# A helical minibinder against a bacterial DUF4440 protein

The surface covered by this binder runs from a helix and an acidic loop across to a set of strands, mixing exposed hydrophobic side chains with charged ones. It belongs to a bacterial DUF4440 domain-containing protein, of which the sequence here may be a single domain. All the structures and outcomes below are computed predictions, and none has been checked by experiment.

Target: MDKRSISETIIALEKEAMQAWIKGDPTPFLELYSKDFSYFDPDQQLRLDGFDKIKELYESMRGTVLMDNFEMINPLVQLSDSMAVLSYNLNIYLGEKLWEENFTSVYRLENDQWKVIHCHVSQTKPPTPWA

Starting binder: GAEEYLERSLREFREEIDAAIRAAGGNAEEARDALQFIFFRQQKRLPLYSIQESESLDPEEAEELRREVRRAARRLARLFREERAALR

This is the structural model for those sequences.
């Protein structure tokens, strides 16, 4: 596969997982994660290490996430032979509410499958009133 | 301890709900959306707490903490459902 096709594949994998997740189904994301997955959640001080911890978190939220839609803004994939970094801005919509996050997902090629080994999520900094 | 953290979490959840309803100014659809966002953000807080605290507990203590967290999560979900049902 050439680099453009790999980039499109990685973006599609993440979008497909995000679409399921905003409807309360974490399974596609969980299937992307490696056994040594690690994760920075914007609401957590410390990194979560290991697939079992993210599975416990995401399964606890199954069926409760319900958002209207999302937009993956300006996705960028930077590749080498067995590694890729996907980064993007993410808008999640519910009615007139907007939740803004930044994502970095690090992919590793494992047995001909792209798996996520690390994800870093930060919330877009809210405006500082009067500052 | 765990009991104090869980009680504070439920209190903060109530306070955030009340503030969001006030900010909606009688707009029920806006209030419902705000409550959904609050519930989504707040409900992961309890499982994350359990996951992180269990790292330092033996299996029996970790299971007891999980039971306490599940009870708190059910109270949080009930509060969310009751407040949402009170909106038109």

The 88-residue binder meets the target mainly through its second helix. Each variant is made from the running best, initially the starting design, and compared with it. Replacements are always in the binder.

## The acidic loop and the neighboring helix

The first variant combines K44Y and I51Y. Binder K44 forms salt bridges with target D41 and D43, while I51 rests against target K53, E56 and L57. The result is a large predicted loss, and the binder can no longer be placed with confidence. Removing a charge from beside the aspartates or crowding the target helix with a ring could each be responsible.

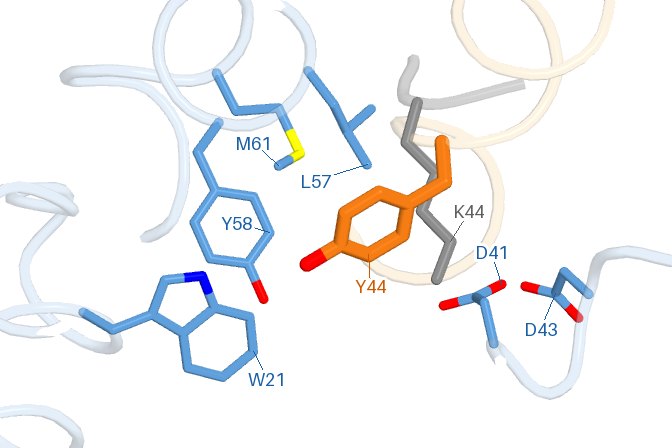
K44Y near target D41, D43, L57 and M61, with the old side chain in gray, the new one in orange and target residues in blue. Each close-up shows one of several predicted models, with close polar atoms joined by dashes; the discussion ignores those that don't recur across predictions.

I51D alone changes the isoleucine lying on target K53, E56 and L57. Predicted binding is sharply reduced, and no reliable arrangement of the complex emerges. Aspartate probably fails to cover the leucine and brings a negative charge close to E56.

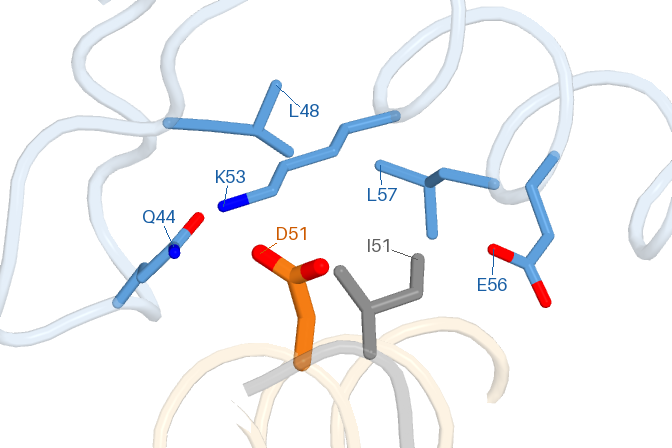
I51D beside target K53, E56 and L57.

K44R exchanges the lysine paired with target D41 and D43 for the other strongly basic residue. Predicted binding is essentially unchanged. Arginine keeps the salt bridges and leans on target M61, suggesting that charge matters more here than exact shape. The running best keeps its lysine.

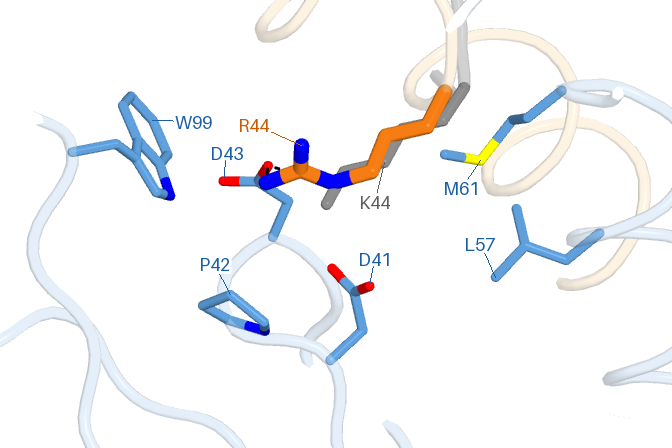
K44R with target D41, D43 and M61.

## The strands and the ends of the second helix

R41I and E55P come together, replacing an arginine that lies against target W99 and a glutamate paired with target K53. This is a much poorer predicted binder, with no dependable position on the target. Proline can disrupt a helix and isoleucine lacks arginine's reach, but their effects cannot be separated.

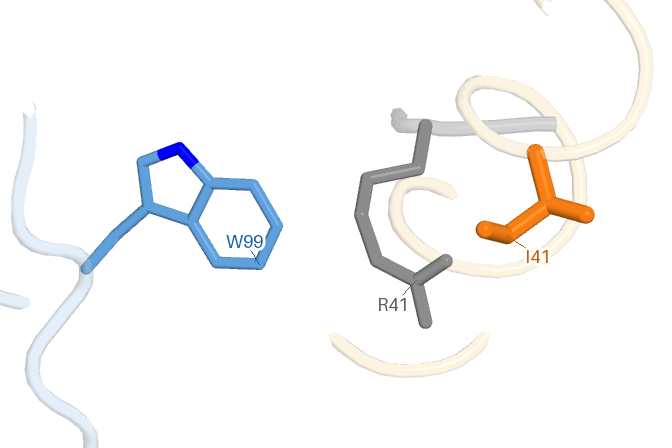
R41I near target W99, with the variant laid onto the earlier design's pose.

E30D shortens a binder glutamate that has no consistent contact with the target. It is predicted to destabilize the complex severely, leaving the binder's placement uncertain. The contacts do not explain this, although aspartate's lower helix propensity might contribute.

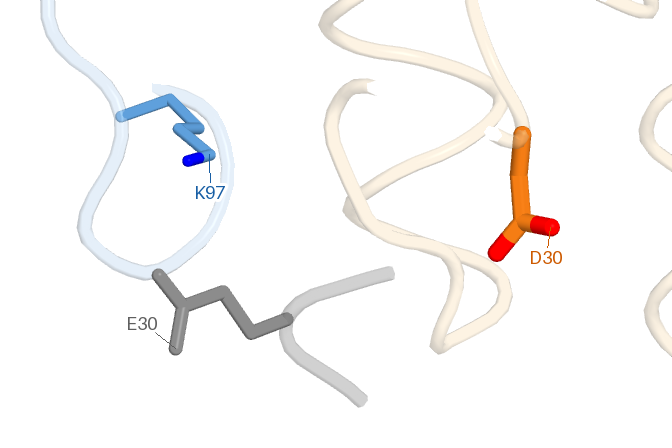
E30D near target K97, with the variant superimposed on the earlier design's pose.

R41N with I51V shortens both the side chain on target W99 and the one on target K53, E56 and L57. The predicted loss is large, and the model settles on no convincing complex. Either smaller residue may leave hydrophobic target surface uncovered.

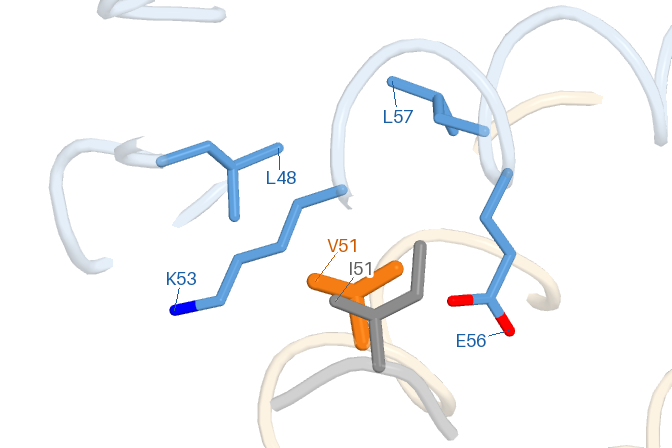
I51V facing target K53, E56 and L57.

D33R and E55M replace an aspartate touching target L94 and the glutamate that pairs with target K53. Predicted binding falls steeply, again without a trustworthy structure. Both replacements remove negative charge near target lysines, and the new arginine might be repelled by target K97, but neither is tested alone.

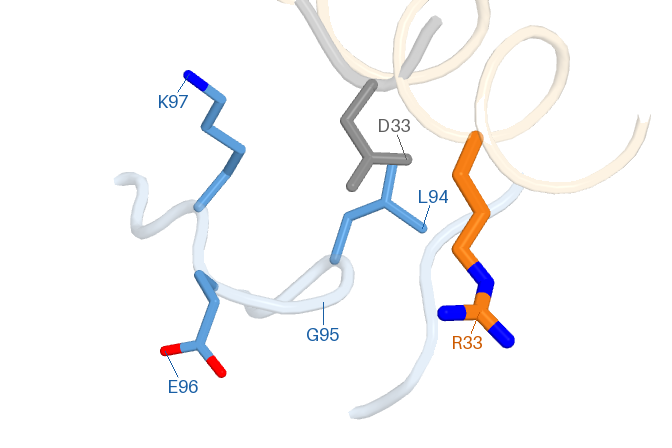
D33R beside target L94, E96 and K97.

## The hydrophobic middle

F40K replaces a phenylalanine nestled among target W21, V65 and M67. The variant is a far poorer predicted binder and cannot be positioned reliably. The likely reason is that lysine cannot fill the space of the ring and is costly to bury among nonpolar side chains.

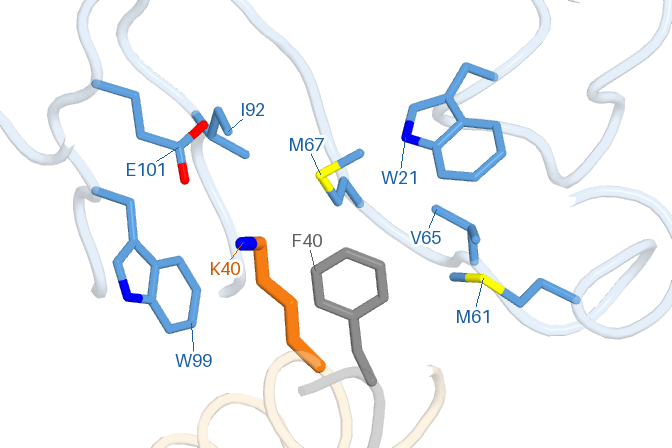
F40K among target W21, V65, M67 and W99.

L48V trims the binder leucine that touches target Q44 and L57. Predicted binding is reduced. Valine still reaches the same residues, but the hydrogen bond from binder Q36 to the backbone of target T64 disappears. A shorter side chain may let the helix settle differently, with effects several turns away.

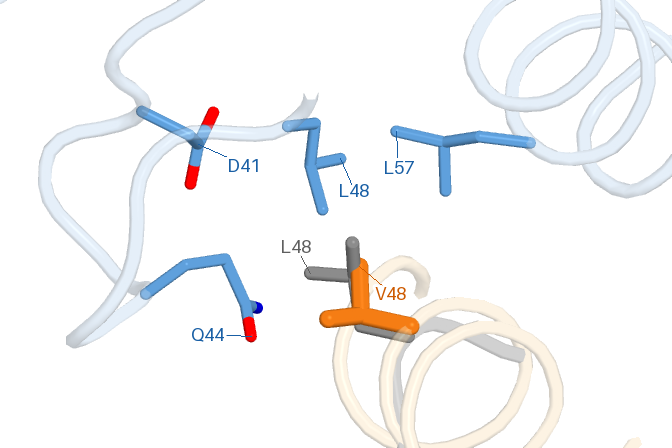
L48V with target Q44 and L57.

K44N and E55Q neutralize the lysine paired with target D41 and D43 and the glutamate paired with target K53. Together they give a predicted loss. Binder N44 touches only target M61, Q55 holds K53 through a hydrogen bond, and binder F37 slips off target L94. Losing the salt bridges to the acidic loop is a plausible cause, though this pair does not isolate it.

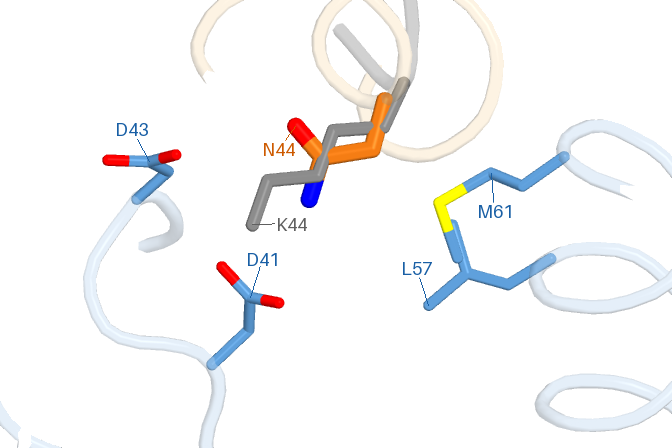
K44N near target D41, D43 and M61.

P47I replaces a proline within the second helix that touches target S60. This brings a large predicted gain, and the variant becomes the running best. Isoleucine spreads over target L57, S60 and M61. Elsewhere, binder A20 and A34 meet target W130 and binder R45 reaches target D43, although binder F40 leaves target W21 and K44 packs less against D43. The gain probably reflects both added hydrophobic contact and a more regular helix, since isoleucine restores the backbone hydrogen bond that proline cannot donate.

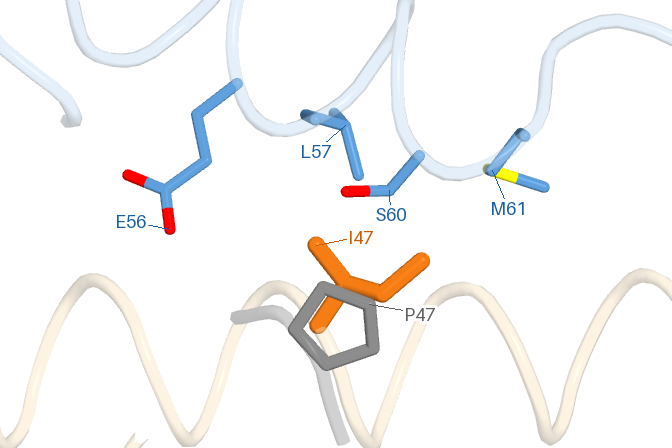
P47I against target L57, S60 and M61.

## The C-terminal tail and the central loops

With I47 in place, E16R and Q43K are tried together. E16, in the binder's first helix, only grazes target W130, while Q43 lies against target T64 and hydrogen bonds to it. The variant is a better predicted binder and takes over as the running best.

Binder R16 now rests on W130 and hydrogen bonds to its backbone. Binder K43 keeps the bond to T64, adds one to the backbone of target S60, and lies along target M61. Binder A23 also reaches W130, and D33 and A34 meet target K97, while A34 leaves W130 and F40 leaves target M67. Long basic side chains seem suited to both sites, offering a nonpolar stem and a tip that can reach backbone oxygens, but the credit cannot be divided.

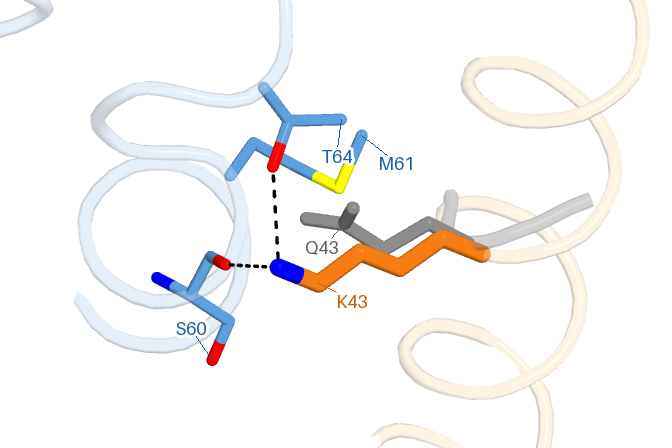
Q43K with target S60, M61 and T64.

L48I alters the branching of a binder leucine that now touches target D41, D43, Q44, L48 and L57. Predicted binding stays about level, and the replacement is not kept. Isoleucine retains these contacts except for target L48, while binder Q52 lets go of target Q44. Given the earlier valine result, side-chain volume seems to matter more than branching.

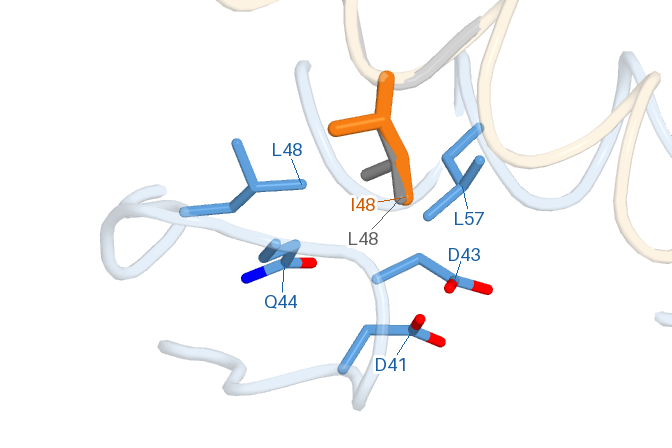
The binder's L48I amid target D41, D43, Q44, L48 and L57.

R16E and K43H replace the arginine on target W130 and the lysine spanning target S60, M61 and T64. The pair is predicted to destabilize the complex substantially. Glutamate makes no lasting contact, and binder A19, A20 and A23 all lose W130. Histidine keeps S60 and M61 but misses T64, while binder F40 regains target W21. Release of the target's tail and loss of the T64 bond may both contribute.

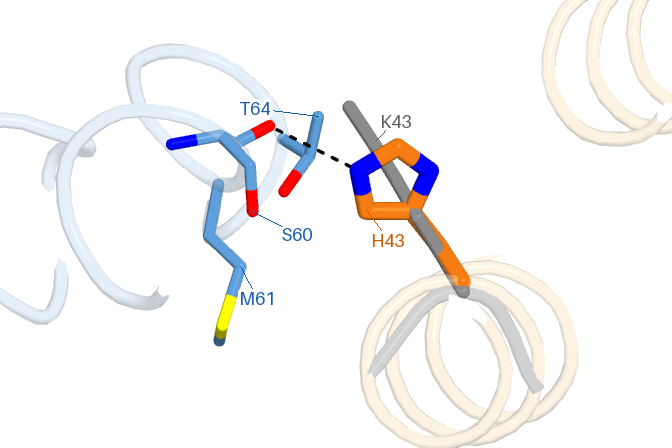
K43H beside target S60, M61 and T64.

## The rim of the interface

A34D puts a charge on the binder alanine that touches target K97. There is no appreciable predicted change, so alanine stays. Aspartate forms a salt bridge with K97 and touches target T128, but binder D33 loses its contact with K97. An exposed ion pair may barely repay the cost of displacing water.

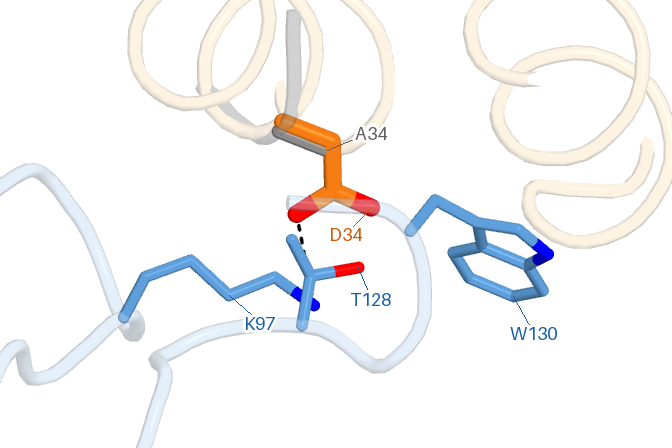
A34D with target K97, T128 and W130.

D33W and A34Q enlarge the aspartate on target L94 and K97 and the alanine on K97. The outcome is a predicted loss. Tryptophan spreads across target M67, L94, K97, L98, W99 and P127, and glutamine hydrogen bonds to target T128. However, binder Q36 and F37 lose target M67, and A19 loses target W130. The added bulk may displace existing packing, so a broader footprint need not be a better one.

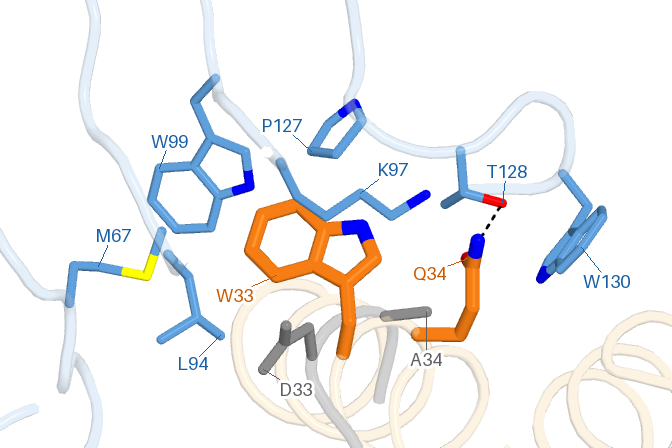
D33W and A34Q near target M67, L94, K97, W99 and T128.

E55R reverses the charge of the binder glutamate paired with target K53. Predicted binding is about the same, and the running best stands. Arginine gives up K53 and merely brushes target L46 and R47. The salt bridge therefore seems dispensable in this design, which cautions against blaming its removal for the earlier losses involving position 55.

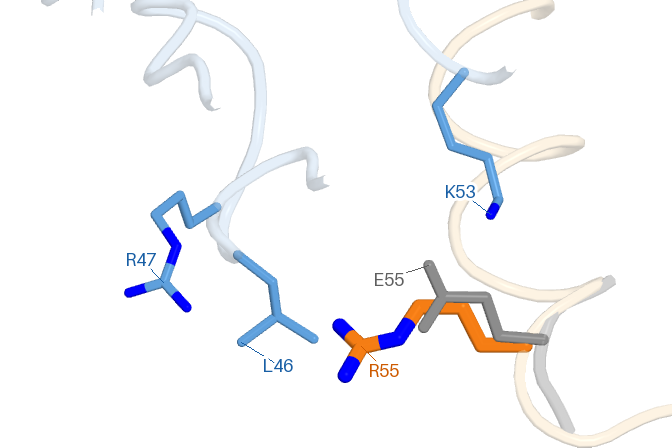
E55R near target L46, R47 and K53.

K43R and I51V change the lysine on target S60, M61 and T64 and the isoleucine on target K53, E56 and L57. Predicted binding is greatly reduced. Arginine keeps the backbone bond to S60 but loses M61 and the hydrogen bond to T64, and valine no longer reaches L57. Binder A23 leaves target W130, while A34 moves onto it and, along with D33, leaves target K97. Uncovering L57 would fit the earlier results at position 51, but valine is never tried alone.

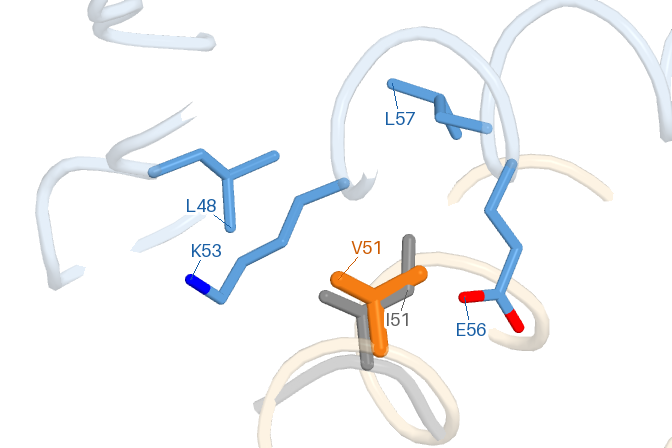
I51V alongside target K53, E56 and L57.

## What the target wants from a binder

The best design overall carries P47I, E16R and Q43K. It is a far better predicted binder than the start, and its interface is modelled with confidence.

Final binder: GAEEYLERSLREFRERIDAAIRAAGGNAEEARDALQFIFFRQKKRLILYSIQESESLDPEEAEELRREVRRAARRLARLFREERAALR

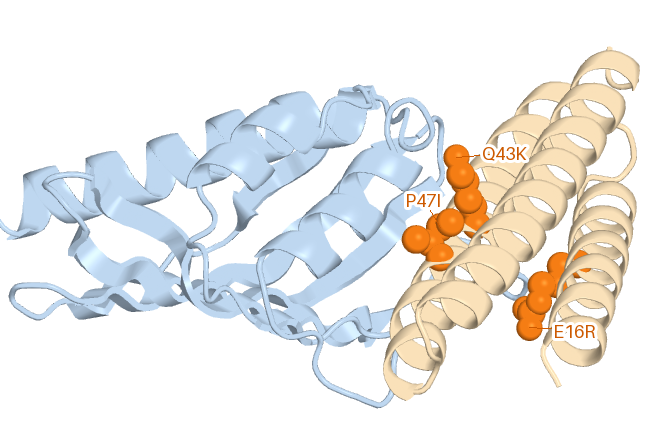
The final complex, with the target in pale blue, the binder in pale orange and side chains that differ from the start as orange spheres.

The predictions favor a hydrophobic stripe along the binder's second helix. F37 and F40 cover the patch around target V65, M67, L94 and W99, while I47, L48 and I51 gather around target L57. Isoleucine in place of proline at binder position 47 is the clearest single predicted gain. Position 48 accepts leucine or isoleucine, and every variant that changes I51 fares much worse.

Around this stripe, the predictions favor long basic side chains. Binder position 44 accepts lysine or arginine against target D41 and D43, and binder R41 and R45 also pair with D43 in the final model. Binder K43 bridges target S60 and T64, and R16 joins the first helix's alanines against target W130, although these two replacements are supported only as a pair.

The predictions argue against charge at binder positions 40 and 51, valine at 48, added bulk at 33 and 34 together, and, for unclear reasons, shortening E30. Making or breaking a salt bridge at the rim, at binder position 34 or 55, has little effect on predicted binding.